The nanobody covers a mostly helical surface of a DUF2019 domain-containing protein from Bacteroidota, where aromatic and aliphatic side chains lie among polar and charged ones. All structures and shifts in binding described here are computed, and none has been checked by experiment.

Target sequence: MDTMMTKDNIKTKFLIEAIEWGKAIAVGDKKNVNKLHKKIQDLYTKAKELNHTNVFSELLSDPDENVRLWAATFTLKSFPDLAERTLEDLSKLTSITGLSAKTTLDLWRQGMLNLL

Starting nanobody: ELQLVESGGGLVQAGGSLTVSCAASGRISDFFTMGWSRQAPGKERELVAVIARNGLINYADTVKGRFTISRDNAKNTLYLQMNSLKPEDTAMYYCAASRSVILGPDYWGQGTQVTVSG

Structure prediction before any mutation:
């Protein structure tokens, strides 16, 4: 099953999951927020195992702010300059995404390396 | 599995203060981030304050200077001290914890109601 997963499959599943995560956050659906959070993290782990993590850098300009937030976070190690710019732009939002992006960027700049 | 239970909510007059607490059934030092969110009726959930394991703290602009997040790892408790409360702060307040950088919770509690009158 894992060996059949392509970059395009990862990208498509990630888009669906990140968008639905954002909808669940907005309405406070904690069951779905938790479920989708785990799915997105598992997808990143699988992308690392298959050497497909550069797919996330292709999503830094997506129109959905939740897609941009997850994609930028997953891109920090590989393309830090691009990911940092994306997070900085997101941090100007007054939404949950904005504070999350600000926190992620601050932690990254202070040398919180490893958890990605 | 880890449970988070909020308490300390209630009715308070505008300009007043209130502290809400979040008791965890396990070690809160294991989480990368913890935070408080809130949701008023008919509104989307808002992330209010975040505290990271290394001590980094960020606040939403709407509460900065009035709210203080803190934690006590020995008691496995997260706090939100709310001063200069406004009617706009009326909401259900939720504690959350995450093992990842993004605070979309691995865990969150059932919430505690804060109502600011006047």
């Amino acid at each position: 099953m894992d060996t059949m997963m392509t970059k395009d499959n990862i990208k498509t599943k990630f888009l669906i999951e990140a968008i639905e995560w954002g909808k669940a956050i907005a309405v406070g659906d904690k069951k779905n927020v938790n479920k989708l959070h785990k799915k997105i993290q598992d997808l990143y782990t699988k992308a690392k195992e298959l050497n497909h993590t550069n797919v996330f850098s292709e999503l830094l300009s997506d129109p959905d702010e939740n897609v941009r937030l997850w994609a930028a976070t997953f891109t920090l190690k590989s393309f830090p300059d691009l990911a940092e710019r994306t997070l900085e732009d997101l941090s100007k939002l007054t939404s949950i995404t904005g504070l999350s992006a600000k926190t992620t960027l601050d932690l990254w700049r202070q040398g919180m390396l490893n958890l990605l | 599995e880890l449970q988070l239970v909020e308490s300390g909510g209630g009715l308070v007059q505008a300009g007043g203060s209130l502290t809400v607490s979040c008791a965890a059934s396990g070690r809160i030092s294991d989480f990368f981030t913890m935070g408080w969110s809130r949701q008023a009726p008919g509104k989307e959930r808002e992330l209010v304050a975040v505290i990271a394991r290394n001590g980094l703290i960020n606040y939403a602009d709407t509460v900065k200077g009035r709210f203080t997040i803190s934690r006590d790892n020995a008691k496995n408790t997260l706090y939100l001290q709310m001063n200069s409360l406004k009617p706009e702060d009326t909401a259900m307040y939720y504690c959350a914890a995450s093992r990842s950088v993004i605070l979309g919770p691995d865990y969150w509690g059932q919430g505690t109601q804060v109502t600011v009158s006047g």

Numbering runs sequentially along each chain, not by an antibody scheme. Every mutation is made in the parent, meaning the best binder so far.

## Mutant 1

What does V50A+S98Q+I102S, spanning CDR2 and CDR3, do to the starting design?

Result: Predicted affinity falls sharply. In the parent, V50 touches target L99, S98 grazes target H37, and I102 nestles among target W21, L69, W70 and T73. The mutant cannot be placed reliably, so lost hydrophobic contact is only a plausible cause.

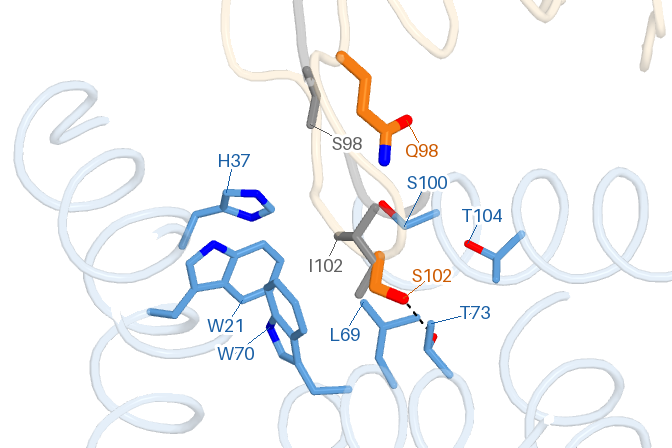
I102S and S98Q near target W21, H37 and W70, with old side chains gray, new ones orange and target residues blue. Dashes in these pictures mark polar contacts in a single prediction; the discussion ignores those that don't recur across predictions.

## Mutant 2

How does F32L in CDR1 fare?

Result: The mutant is expected to be a stronger binder and becomes the parent. Both side chains rest against target L107, while framework R45 gains a backbone-to-backbone hydrogen bond with target A26. The smaller leucine may let the nanobody settle more comfortably.

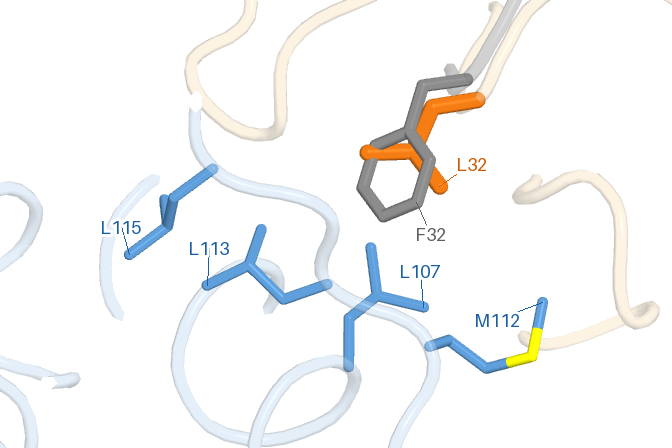
F32L beside target L107, M112 and L113.

## Mutant 3

What follows from shortening a CDR3 side chain with L103V?

Result: Predicted affinity holds steady, and the parent stays. Leucine only brushes target S100, whereas valine meets target T103 and binder N58 picks up target L99. These additions bring no evident advantage.

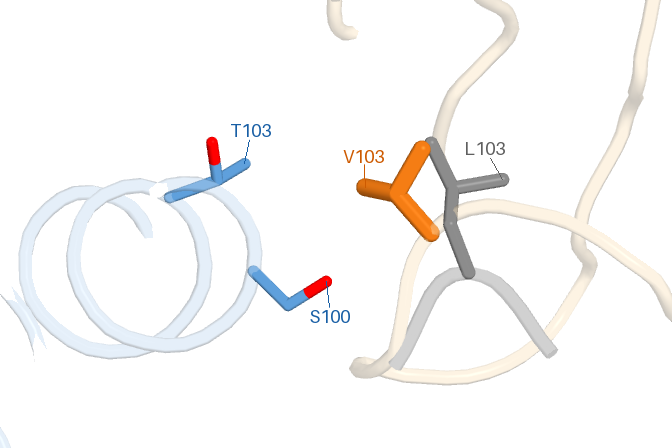
L103V with target S100 and T103.

## Mutant 4

Does lengthening a CDR3 side chain with V101L matter?

Result: The mutant is about as likely to bind, by the model, and is set aside. The side chain keeps target L113 and trades target T104 for T73, apparently an even exchange.

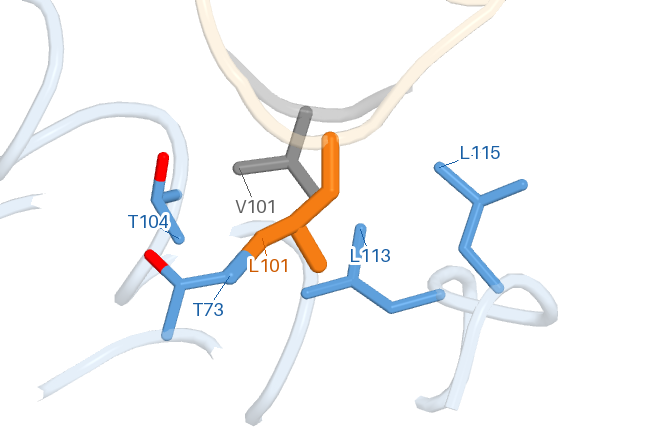
V101L among target T73, T104 and L113.

## Mutant 5

What happens when N54F puts an aromatic ring in CDR2?

Result: The mutation is predicted to destabilize the complex and is dropped. Phenylalanine keeps the contact with target M112 but cannot make asparagine's hydrogen bond to target Q110. The backbone bond from binder R45 to target A26 also disappears, and both losses may contribute.

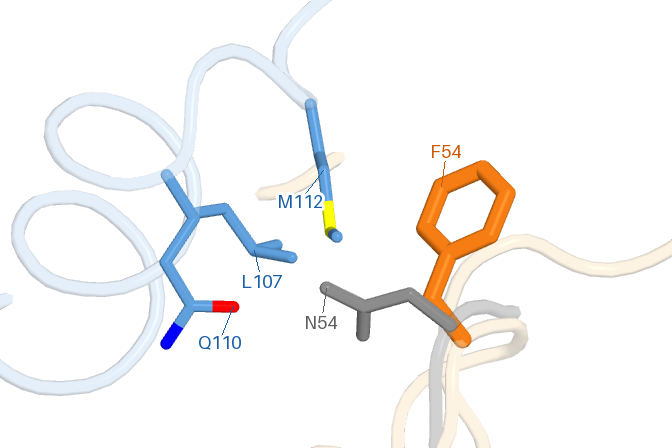
N54F near target Q110 and M112.

## Mutant 6

How does the isomer swap I102L affect CDR3?

Result: Predicted binding is essentially unchanged, so isoleucine stays. Leucine leaves target W21, L69, W70 and T73 for T103, and binder V101 loses target T104. Binder L103 moves against target W21 and L69, which may compensate.

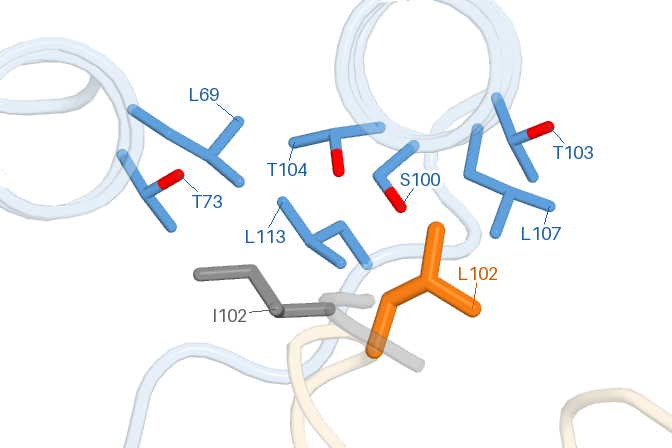
I102L with target L69, T73 and T103.

## Mutant 7

What comes of adding a branched side chain to CDR3 with G104I?

Result: Expected affinity hardly moves, and the parent stands. Glycine's backbone hydrogen bond to target H37 gives way to nonpolar contact with target W21, I25 and I96. Binder R45 also loses its bond to target A26, so gains and losses may cancel.

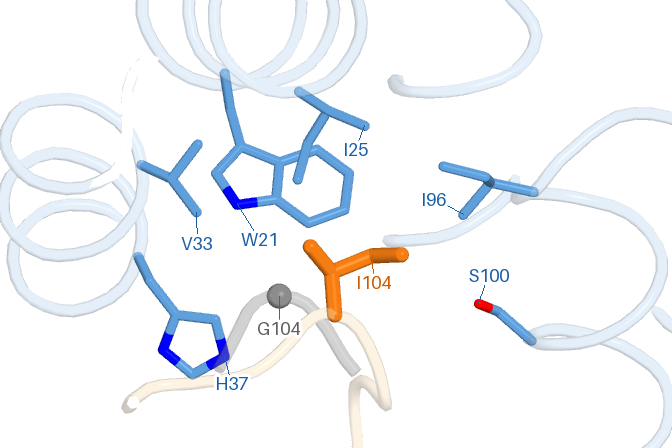
G104I among target W21, I25, H37 and I96.

## Mutant 8

What if D106G removes an acidic side chain from CDR3?

Result: The complex is predicted to be about as stable, and the mutation is not kept. A backbone hydrogen bond to target N34 goes, as do contacts elsewhere with target L107 and A26. A new bond from binder I102's backbone to target H37 may partly offset this.

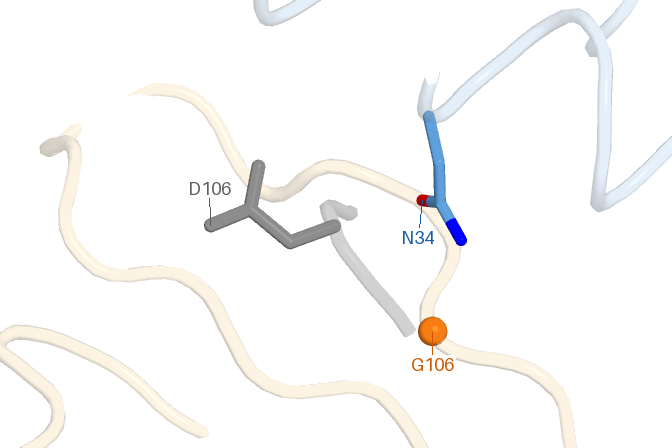
D106G near target N34, with the old binder laid onto the new pose.

## Mutant 9

How does the longer polar side chain of S100Q perform in CDR3?

Result: Modelled affinity stays level, so serine remains. Both residues hydrogen-bond to target H37. Glutamine also leans on that histidine, and binder N58 reaches target L99, but the preserved bond may count for more than either addition.

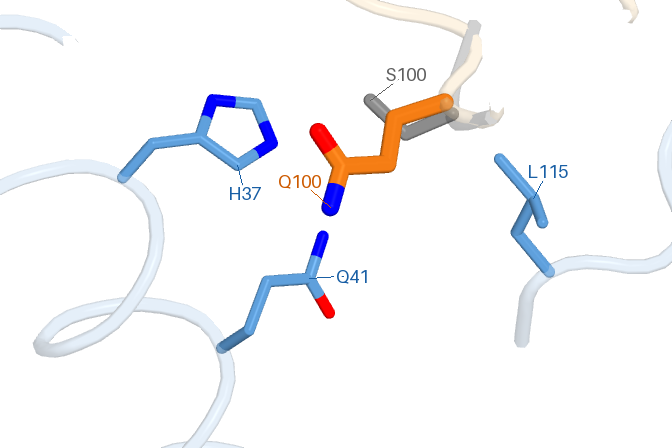
S100Q beside target H37 and Q41.

## Mutant 10

What is the effect of adding charges to CDR2 and CDR3 with N58R+G104D+P105E?

Result: This mutant is far less likely to bind, by the model, and is discarded. N58 hydrogen-bonds to target T103 and D106; arginine instead forms a salt bridge with that aspartate but approaches the positive target K102. D104 loses glycine's backbone bond to target H37, and neither new acid makes much contact. The blame cannot be assigned to one mutation.

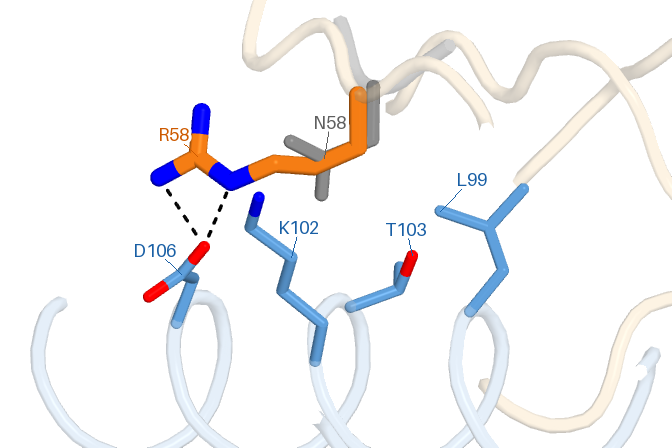
N58R with target K102, T103 and D106.

## Mutant 11

Does replacing the CDR3 proline through P105A make a difference?

Result: Predicted affinity is much the same, and proline is retained. It only skims target V33 and N34, while alanine sits against target H37. Binder I102 meanwhile loses target T73, perhaps evening the balance.

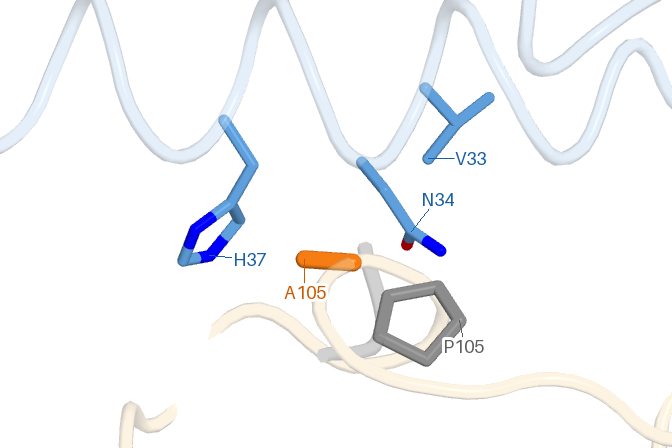
P105A near target V33, N34 and H37.

## Mutant 12

How does D106L, from acidic to hydrophobic in CDR3, turn out?

Result: Predicted affinity rises, and D106L joins F32L in the parent. The backbone hydrogen bond to target N34 survives, and leucine adds contact with target V33. Since glycine here brings no gain, the benefit probably involves more than removing the charge.

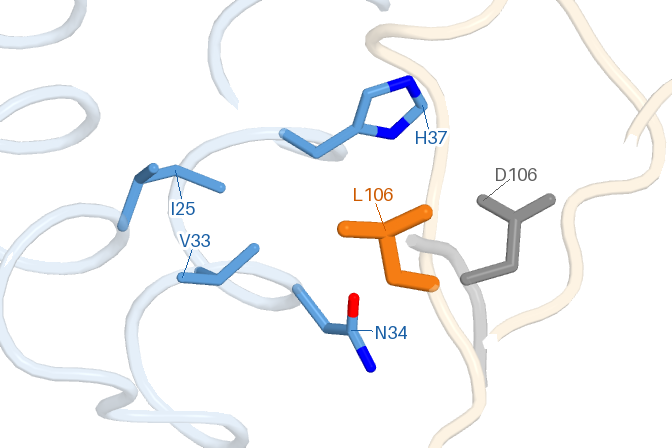
D106L beside target V33 and N34.

## Mutant 13

What does the aromatic substitution L103F do in CDR3?

Result: The mutant is expected to bind about as well as the parent, which stays. Leucine lightly touches target W21, H37 and S100. Phenylalanine also approaches target I25 and I96, but all its contacts remain glancing.

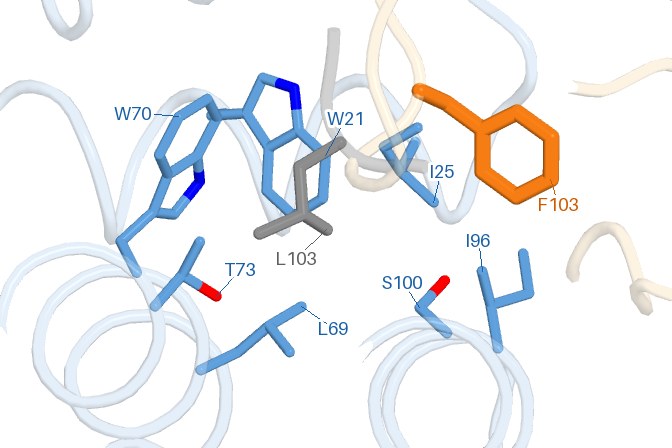
L103F among target W21, I25, I96 and S100.

## Mutant 14

How does the binder respond to L32K+L103I+G104E in CDR1 and CDR3?

Result: A much weaker binder is expected, and the parent is kept. K32 exchanges contact with target L107 for a hydrogen bond to target N114, and I103 remains loosely engaged. E104 hydrogen-bonds to target H37 but lies against target W21, I25 and V33. Burying a charge among these nonpolar groups may outweigh contacts gained elsewhere, though no mutation is tested alone.

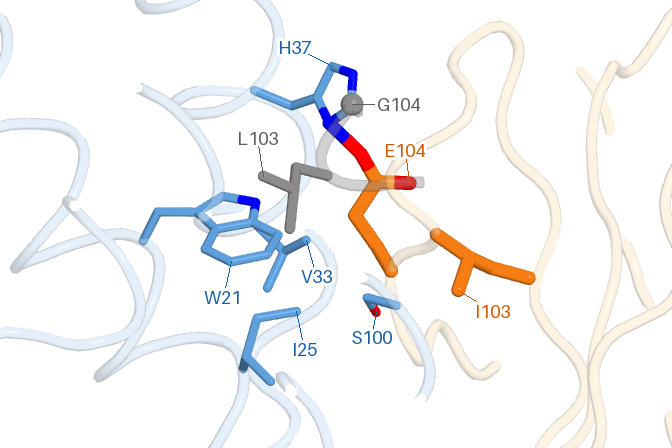
G104E and L103I near target W21, I25, V33 and H37, with the old binder laid onto the new pose.

## Mutant 15

What happens when N58D turns a CDR2 amide into an acid?

Result: Predicted affinity falls, so asparagine stays. Aspartate keeps the hydrogen bond to target T103 and gains a salt bridge with target K102, but now faces target D106 as a like charge instead of bonding to it. As with arginine, attracting one neighbor seems to mean repelling the other.

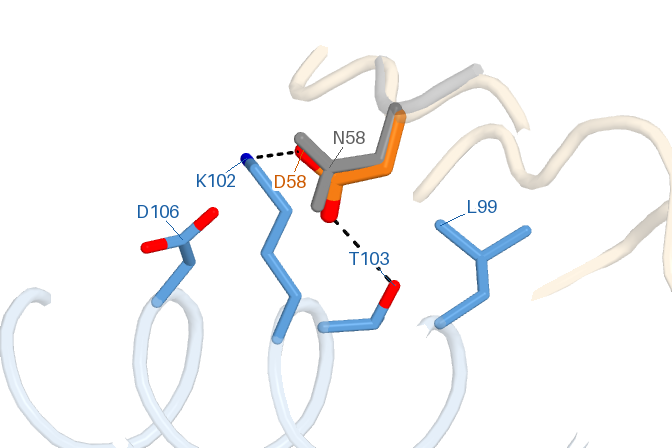
N58D with target K102, T103 and D106.

## Mutant 16

What does enlarging a CDR2 residue with A52L bring?

Result: By the model, the mutant is less likely to bind, and it is not carried forward. Either residue touches target L107, but with leucine present, binder L56 loses its own contact there. The extra bulk may displace that neighbor.

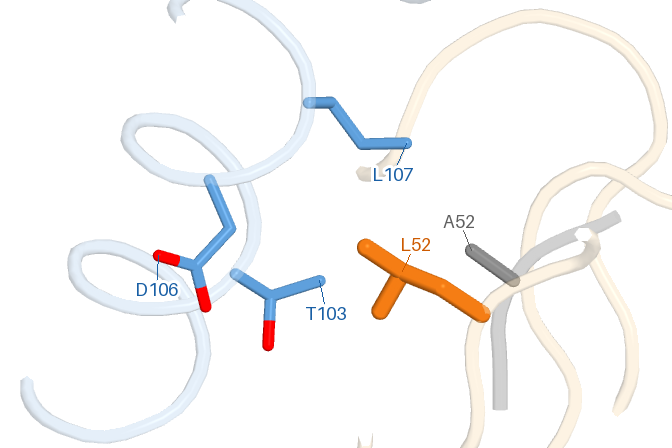
A52L near target T103, D106 and L107.

## Mutant 17

How does T33Y+V50Y+L56V, across CDR1 and CDR2, compare with the parent?

Result: The combination is predicted to destabilize the complex greatly and is rejected. Both tyrosines press on target T103, which loses its hydrogen bond to binder N58. Position 50 gives up target L99, and V56 lacks leucine's close fit against target D106 and L107. Crowding and lost contact are both plausible causes.

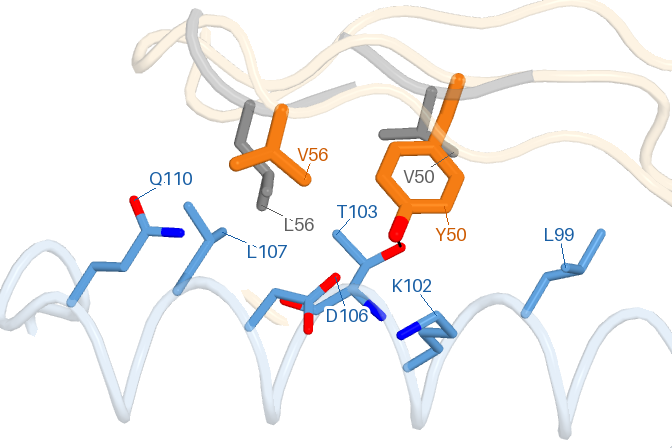
V50Y and L56V with target L99, T103, D106 and L107.

## Mutant 18

What is the outcome of T33L+I102N+L103F in CDR1 and CDR3?

Result: Together they are predicted to stabilize the complex, and all three enter the parent. L33 firms up a marginal contact with target T103. Whereas I102 in the outgoing parent only grazes target T104, N102 tucks against target W21, L69 and W70 and hydrogen-bonds to target T73 and S100. F103 fits closely against target W21, I25, I96 and S100.

The backbone bond to target H37 passes from binder G104 to V101, while binder V50 loosens from target L99 and binder W108 loses a bond to target K30. L103F alone is neutral, so the gain appears to need at least one of its companions.

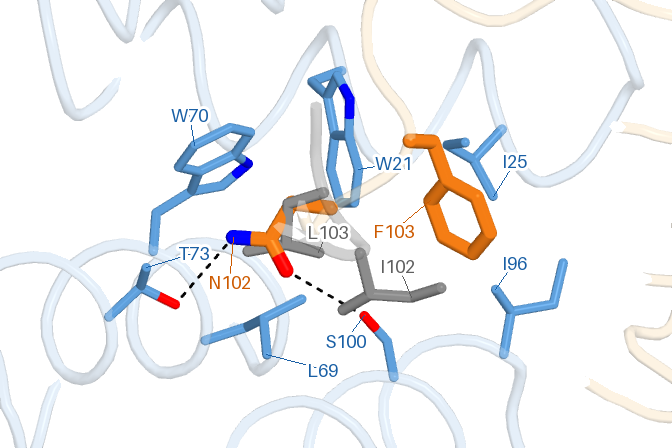
I102N and L103F among target W21, W70, T73, I96 and S100.

## Mutant 19

What does L32Y+V50L+F103R, with a mutation in each CDR, produce?

Result: The mutant is expected to be a weaker binder, so the parent stays. Y32 adds a hydrogen bond to the backbone of target M112, and L50 meets target L99 and T103. R103 leaves target I25 and I96 for the site around W70, bonding to target T73 and T104. However, binder S100 and V101 lose their bonds to target H37, and binder L33 loses target T103. These losses, or burial of arginine's charge, may outweigh the gains.

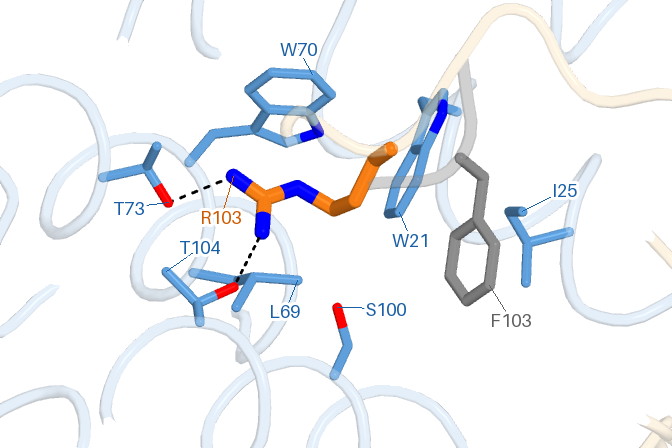
F103R near target W21, W70, T73 and T104.

## What the predictions favor

The best design is mutant 18, carrying F32L+T33L+I102N+L103F+D106L, with a predicted affinity far above that of the starting nanobody.

Final sequence: ELQLVESGGGLVQAGGSLTVSCAASGRISDFLLMGWSRQAPGKERELVAVIARNGLINYADTVKGRFTISRDNAKNTLYLQMNSLKPEDTAMYYCAASRSVNFGPLYWGQGTQVTVSG

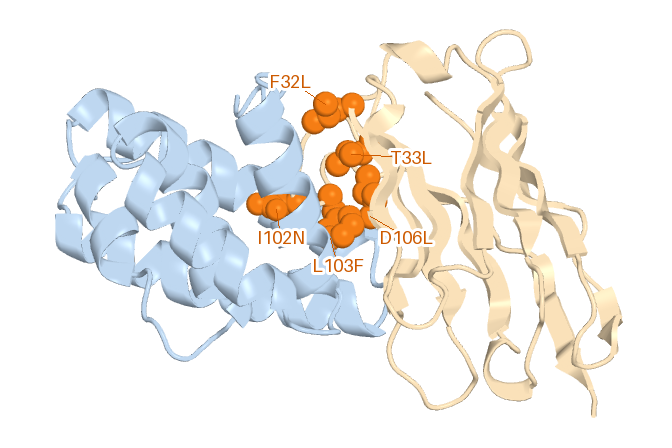
The final complex, with the target pale blue, the binder pale orange and side chains that differ from the start as orange spheres.

The predictions favor a CDR3 that combines nonpolar contact with satisfied hydrogen bonds. Binder N102 finds hydroxyl partners beside target W21 and W70, while F103 covers the adjacent hydrophobic patch, an arrangement supported only together with L33. Binder S100 and the V101 backbone hold target H37, and leucine is preferred to aspartate or glycine at binder position 106.

Along the target stretch from L99 to Q110, the favored binder residues are leucines at 32, 33 and 56, a small alanine at 52, and neutral, hydrogen-bonding asparagines at 54 and 58. Framework E44, R45, L47 and W108 complete the interface.

The predictions disfavor bulk at binder position 52, phenylalanine at 54 and an acid at 58. Combined mutations also caution, less firmly, against positive charge at 32, 58 or 103, acids at 104, and paired tyrosines at 33 and 50. Extra contact alone often leaves predicted affinity unchanged, so each new interaction should be weighed against those it displaces.